Client: The target is a bacterial PTS sugar transporter subunit IIA: MPTAPFADPKIEPHLESHLRPTLFIPELRNKRKFSVLEEMVAHLAEQKVTRQAGSVLEVLRQREALGSTGVGKGIAIPHGRSTMVAERAVLLARSTRGIEFDAADGNPVHLCFLIVAPPTERDPVYLQLLAEIVRSVRLARTRQRLLEASDFDSIRSILLGQVAHE

The starting design is an 85-residue minibinder: DDDDRRRREERLYRRLQRAVEEFQDFLRYGGRRALRRYLERSGRDDDRDRDRRRDRAYDDRYREFVRKVFKAIYPYLLAVDDEDD

This is the structural model for those sequences.
Amino acid sequence: MPTAPFADPKIEPHLESHLRPTLFIPELRNKRKFSVLEEMVAHLAEQKVTRQAGSVLEVLRQREALGSTGVGKGIAIPHGRSTMVAERAVLLARSTRGIEFDAADGNPVHLCFLIVAPPTERDPVYLQLLAEIVRSVRLARTRQRLLEASDFDSIRSILLGQVAHE
Amino acid sequence: DDDDRRRREERLYRRLQRAVEEFQDFLRYGGRRALRRYLERSGRDDDRDRDRRRDRAYDDRYREFVRKVFKAIYPYLLAVDDEDD
């Protein structure tokens, strides 16, 4: 059957549906890559995204071994697929102090978008989230506003394209 | 100038999207099919050697797609920011 093209899709529709206040760390305690990944996975376990934090952490460590997920400009997008994750989830974690994450540009990371998903070969949303996250944080002013934001509602509004002047 | 910058940013964003779509296709359909064809064209080995070669070829392609996606991210971010300098 032919599929009609989307006439006017929302900007970043998959990111919008995955931004949840319970999947947010306003300030990471740790400042080194592995400890930060462990801290984020512990939060996922606390929020019942997984029952097996150790298994999810190992998937993330194996992904980092392929090359850092610190993409530059203060951004990291660690990600992995695990049978211990029943539903795709995005965890946003912030560090105003900075994380030693071995990022592509050599700078500290300040915003981590952790994407976890079940291992499915037919889930296009998992990888489309990666592209949407990159687009949502593309502007230096946006990245700065995210670091200065005081609560999750502000973070959400900024990521989804709120006008800079209010 | 602003139109040229916007067009470059859009081109780089579309390259990122395309890399993501190619990776999705690899994960969904192409990786196993393409790998099988490659190994069949390379000739016949015993089952153990073919299985090991297939596993390494799949892992190499997976790593290639991951690197391609991540290599597309930083140029896009840099292009958006290049007026800062």
């Amino acid at each position: 059957m032919p599929t009609a093209p989307f006439a006017d899709p929302k900007i970043e529709p998959h990111l919008e549906s995955h931004l949840r206040p319970t999947l947010f760390i306003p300030e990471l305690r740790n400042k080194r890559k592995f400890s930060v990944l462990e801290e984020m996975v512990a939060h996922l376990a606390e929020q019942k995204v997984t029952r097996q934090a150790g298994s999810v952490l190992e998937v993330l460590r194996q992904r980092e071994a392929l090359g850092s997920t610190g993409v530059g400009k203060g951004i990291a997008i660690p990600h992995g697929r695990s049978t211990m994750v029943a539903e795709r989830a995005v965890l946003l974690a912030r560090s105003t102090r900075g994380i030693e994450f071995d990022a592509a540009d050599g700078n500290p990371v300040h915003l981590c978008f952790l994407i976890v998903a079940p291992p499915t070969e037919r889930d296009p949303v998992y990888l489309q989230l990666l592209a949407e996250i990159v687009r949502s944080v593309r502007l230096a002013r946006t990245r700065q506003r995210l670091l200065e934001a005081s609560d999750f509602d502000s973070i959400r509004s900024i990521l989804l394209g709120q006008v800079a002047h209010e | 100038d602003d139109d040229d910058r916007r067009r470059r940013e859009e081109r780089l964003y579309r390259r990122l999207q395309r890399a993501v779509e190619e990776f999705q296709d690899f994960l969904r359909y192409g990786g196993r099919r393409a790998l099988r064809r490659y190994l069949e064209r390379s000739g016949r080995d015993d089952d153990r050697d073919r299985d090991r070669r297939r596993d390494r070829a799949y892992d190499d392609r997976y790593r290639e797609f991951v690197r391609k996606v991540f290599k597309a991210i930083y140029p896009y971010l840099l292009a958006v920011d290049d007026e800062d300098d």

Where do they meet?

Consultant: Binder helix 1 lies against target Leu127, Ala131, Val134 and Arg135. Helix 3 runs from target Leu66 across Val71 and Leu130 toward Lys73 and Arg138. Every structure and outcome here is a computational prediction, not a measurement.

Client: What does Q24D/L27R do in helix 1?

Consultant: It scores below the starting design, our baseline. Binder Gln24 hydrogen-bonds to the backbone of target Pro124 and touches Leu127, whereas Asp24 only grazes Pro124. Position 27 trades target Arg81 for Arg122 and Pro124. Either mutation could be responsible.

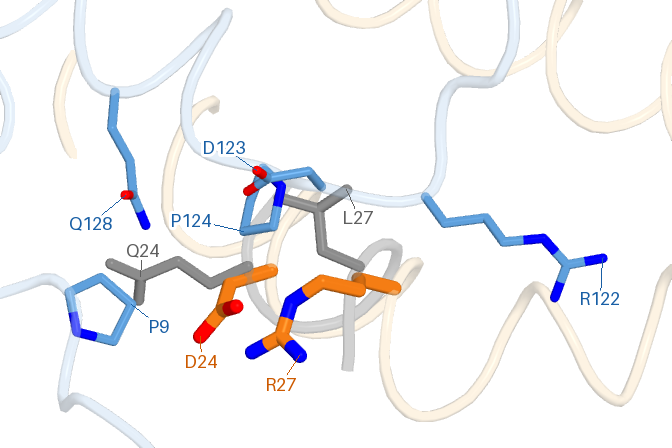
Q24D/L27R near target Arg122 and Pro124, with old side chains gray, new ones orange and target residues blue. The close-ups each come from a single predicted structure, whose polar contacts are dashed; a bond that most other predictions lack is treated as absent in the text.

Client: And Y62G, in helix 3?

Consultant: Predicted binding is weaker. Binder Tyr62 rests on target Leu66, and with glycine the binder has no reliable placement. Removing the ring and loosening the helix may both contribute.

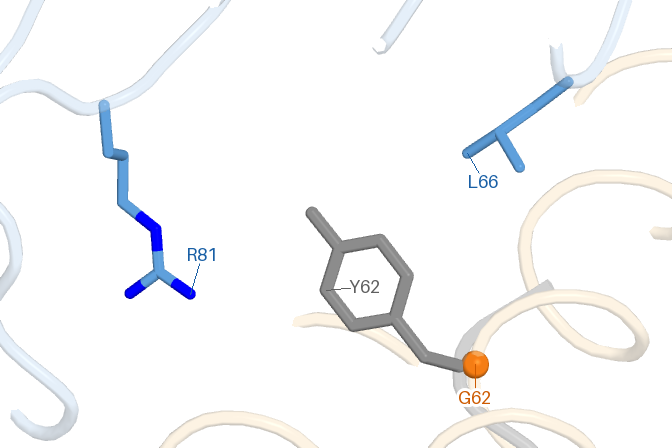
Y62G overlaid on the earlier pose, beside target Leu66 and Arg81.

Client: How does F70V/Y76W fare?

Consultant: It is a large predicted loss. In helix 3, Phe70 sits among target Thr69, Val71, His79 and Leu130, while Tyr76 meets Val134 and Arg138. The variant's position is uncertain. Valine may underfill the first site or tryptophan crowd the second, but the effects cannot be separated.

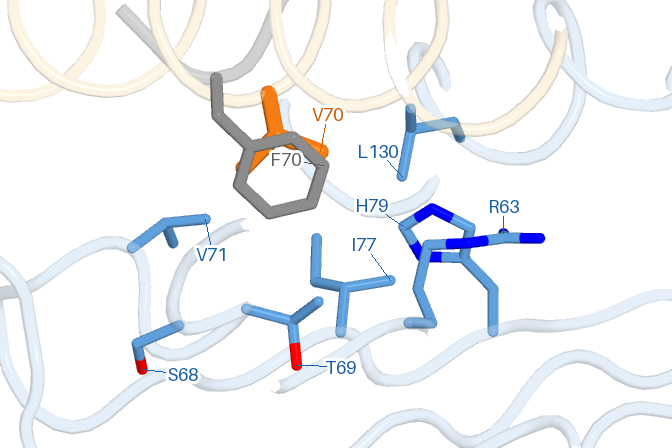
F70V among target Thr69, Val71, His79 and Leu130.

Client: What about L16I/Y29Q?

Consultant: That variant scores far below the baseline and finds no convincing fit. In helix 1, Leu16 contacts target Ala131 and Val134, while Tyr29 has no consistent target partner. Isoleucine's branching might disturb the packing, or Tyr29 might support the binder's own fold.

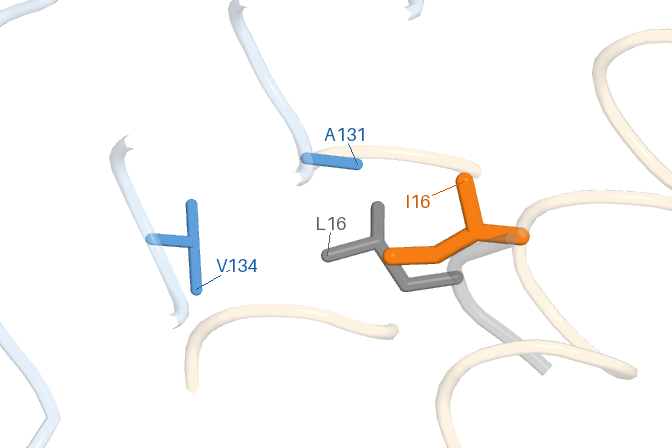
L16I beside target Ala131 and Val134.

Client: What happens with I73L?

Consultant: It is predicted to bind much more weakly. Ile73, in helix 3, nestles against target Val71 and Val134, and leucine leaves the docking unresolved. Since both are equally large and hydrophobic, shape probably matters here.

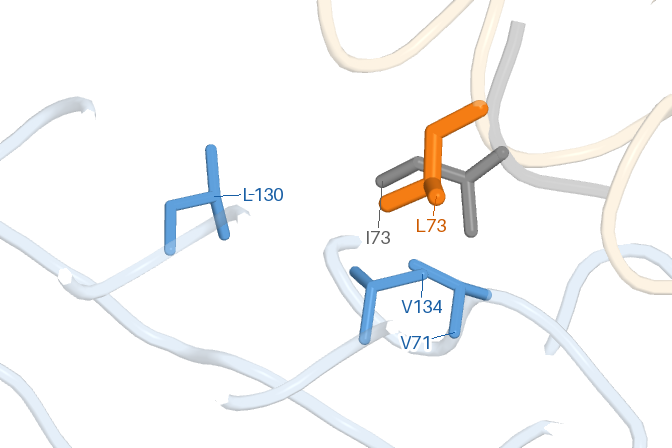
I73L with target Val71, Leu130 and Val134.

Client: And R32Q, in helix 2?

Consultant: It scores about level with the baseline and is not kept. Neither side chain holds a steady contact with the target, which may explain the indifference.

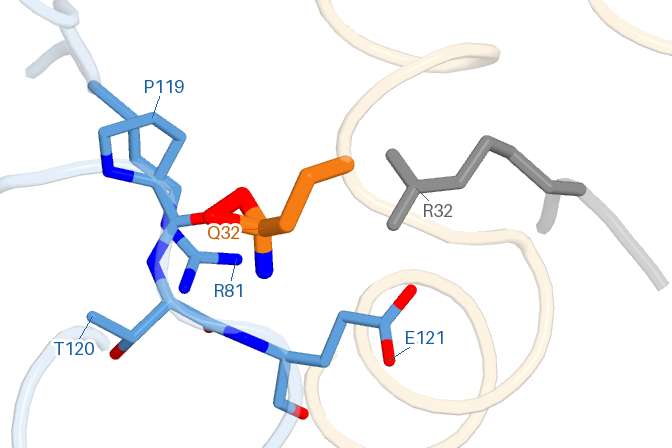
R32Q with target Arg81, Pro119 and Glu121.

Client: What does Y13W do?

Consultant: It brings a predicted gain and becomes the baseline. Tyr13, in helix 1, lies against target Arg135; tryptophan keeps that contact and also reaches Ala131. Its broader ring plausibly covers more of the target helix, including the nonpolar stem of the arginine.

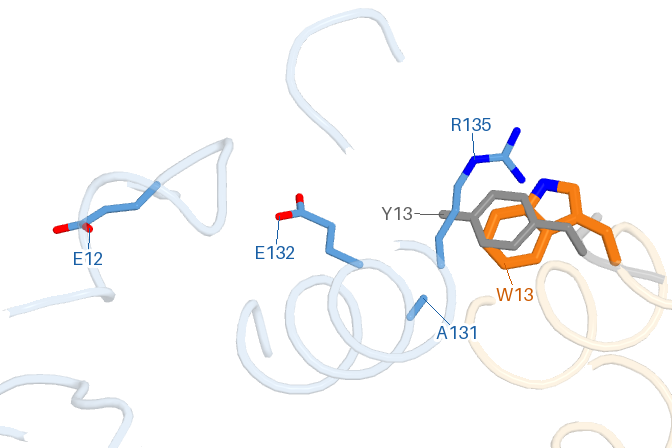
Y13W beside target Ala131 and Arg135.

Client: With Trp13 in place, how does Y62D compare?

Consultant: It is far inferior by the score. Binder Asp62 forms a salt bridge with target Arg81 but gives up the tyrosine's packing on Leu66, and binder Arg28 loses touch with target Arg122. Together with Y62G, this suggests that the ring supplies something a charge pair cannot replace.

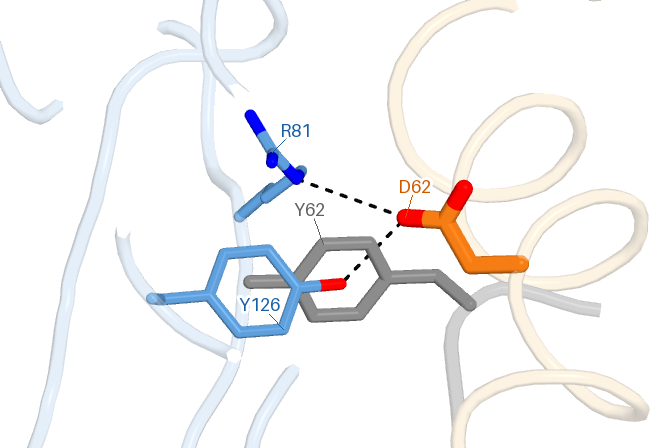
Y62D near target Arg81 and Tyr126.

Client: And L78M/D81I?

Consultant: Predicted binding is much weaker, with no dependable arrangement of the complex. Binder Leu78 only brushes target Lys73, but Asp81, in the loop after helix 3, forms salt bridges with Lys73 and Arg143. Losing that acid is the likelier cause, though neither mutation is tested alone.

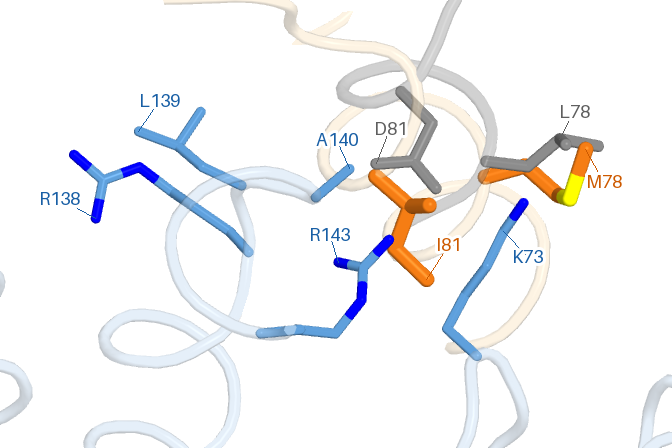
L78M/D81I overlaid on the earlier pose, near target Lys73 and Arg143.

Client: What comes of R28E, in helix 1?

Consultant: It scores below the baseline. Binder Arg28 touches target Arg122, Asp123 and Pro124, despite sharing the charge of Arg122. Glutamate makes a salt bridge to Arg122 but loses the other two contacts, while binder Val20 picks up target Phe6. Arginine's reach, or its compatibility with Asp123, may outweigh the repulsion.

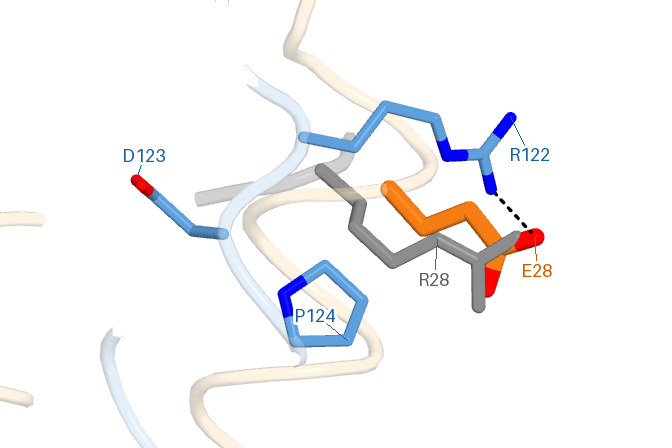
R28E beside target Arg122, Asp123 and Pro124.

Client: How about V66W/I73L?

Consultant: The predicted loss is large, and the binder has no well-defined position. Binder Val66 only skims target Arg63, whereas Ile73 fits against Val71 and Val134. I73L already gives a large loss alone, so this says little about tryptophan at 66.

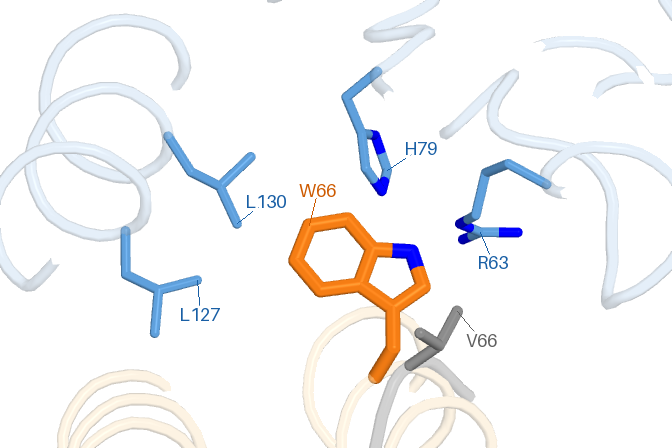
V66W among target Arg63, His79, Leu127 and Leu130.

Client: And V66E?

Consultant: The score is essentially unchanged, so valine stays. From helix 3, Glu66 turns a marginal contact with target Arg63 into a salt bridge and hydrogen-bonds to target His79, while binder Arg28 loses target Arg122. The cost of stripping water from the glutamate may offset its new bonds.

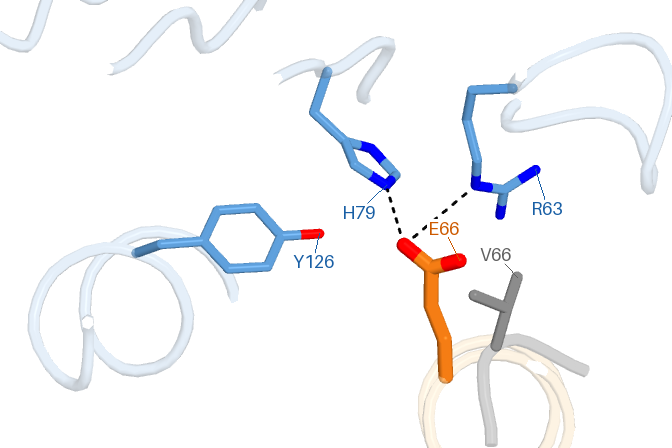
V66E near target Arg63 and His79.

Client: What does R63S do in the binder's helix 3?

Consultant: It is predicted to bind more weakly. Serine rests on target Leu66, which the arginine hardly reaches in this baseline, and binder Phe70 adds a contact with target Ile77. These contacts do not explain the loss.

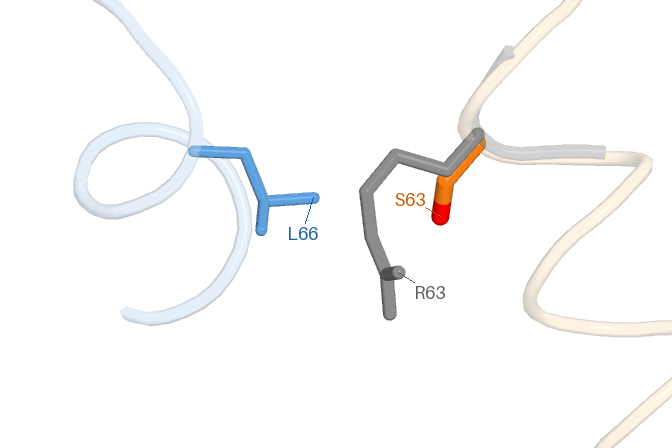
R63S beside target Leu66.

Client: How does L16F/Q24M fare?

Consultant: It is superior by the score, and both helix 1 mutations join the baseline. Leu16 touches only target Val134 in the preceding design, while Phe16 spans Leu130, Ala131 and Val134. Met24 gives up the hydrogen bond to target Pro124 but still lies against Pro124 and Leu127, adding Gln128. Binder Trp13 and Arg28 lose target Ala131 and Arg122, respectively. Wider nonpolar coverage probably outweighs those losses, though neither mutation can take sole credit.

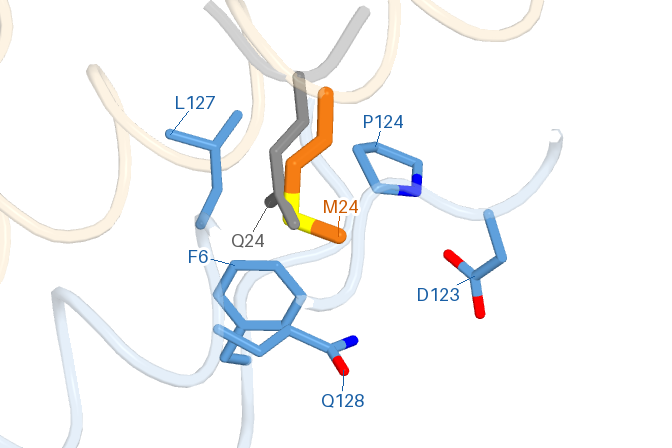
Q24M with target Pro124, Leu127 and Gln128.

Client: What about G31F/A34R?

Consultant: Predicted binding is about the same, and the pair is not carried forward. In the binder loop, Phe31 reaches target Arg122 where glycine has no stable contact, apparently to little benefit. Position 34, in helix 2, has no regular target partner either way.

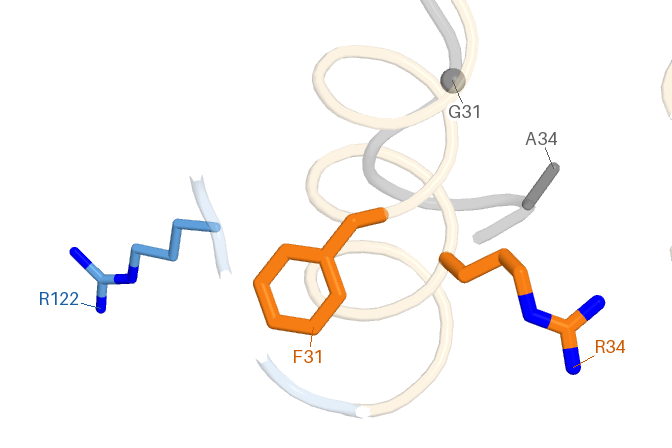
G31F/A34R with target Arg122.

Client: And R63A in the binder?

Consultant: It roughly ties with the baseline, so arginine stays. Both side chains touch target Leu66, and binder Tyr62 regains its contact there. The positive charge seems dispensable. Serine's poorer result might reflect its lower helix propensity, though the baselines differ.

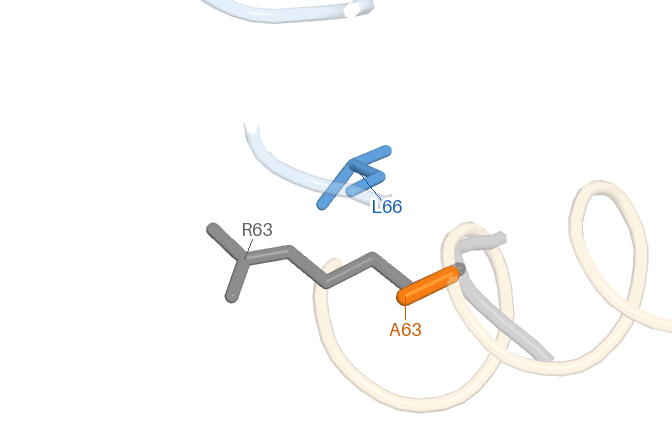
R63A beside target Leu66.

Client: Which design is best overall?

Consultant: The one carrying Y13W/L16F/Q24M, which scores far above the start and has a confidently predicted interface: DDDDRRRREERLWRRFQRAVEEFMDFLRYGGRRALRRYLERSGRDDDRDRDRRRDRAYDDRYREFVRKVFKAIYPYLLAVDDEDD

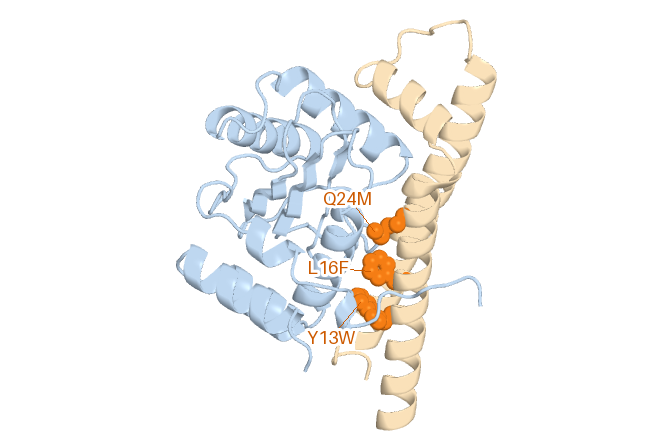
The final complex, with the target pale blue, the binder pale orange and the Y13W/L16F/Q24M side chains as orange spheres.

Client: So what does this target want from a binder?

Consultant: The predictions favor large nonpolar side chains along binder helix 1: Trp13 against target Arg135 and, as a pair, Phe16 over Leu130, Ala131 and Val134 with Met24 by Pro124 and Leu127. Arginine is preferred to glutamate at binder position 28, where it pairs with target Asp123 in the final model.

On helix 3, they favor Ile73 against target Val71 and Val134, and tyrosine over glycine or aspartate at 62. Binder Phe70, Tyr76 and Asp81, the acid facing target Lys73 and Arg143, also look worth keeping, though that evidence comes from paired mutations. Avoid leucine at 73, serine at 63, and trading packing for a salt bridge: new acids at 28, 62 and 66 each pair with a target arginine, yet none improves predicted binding.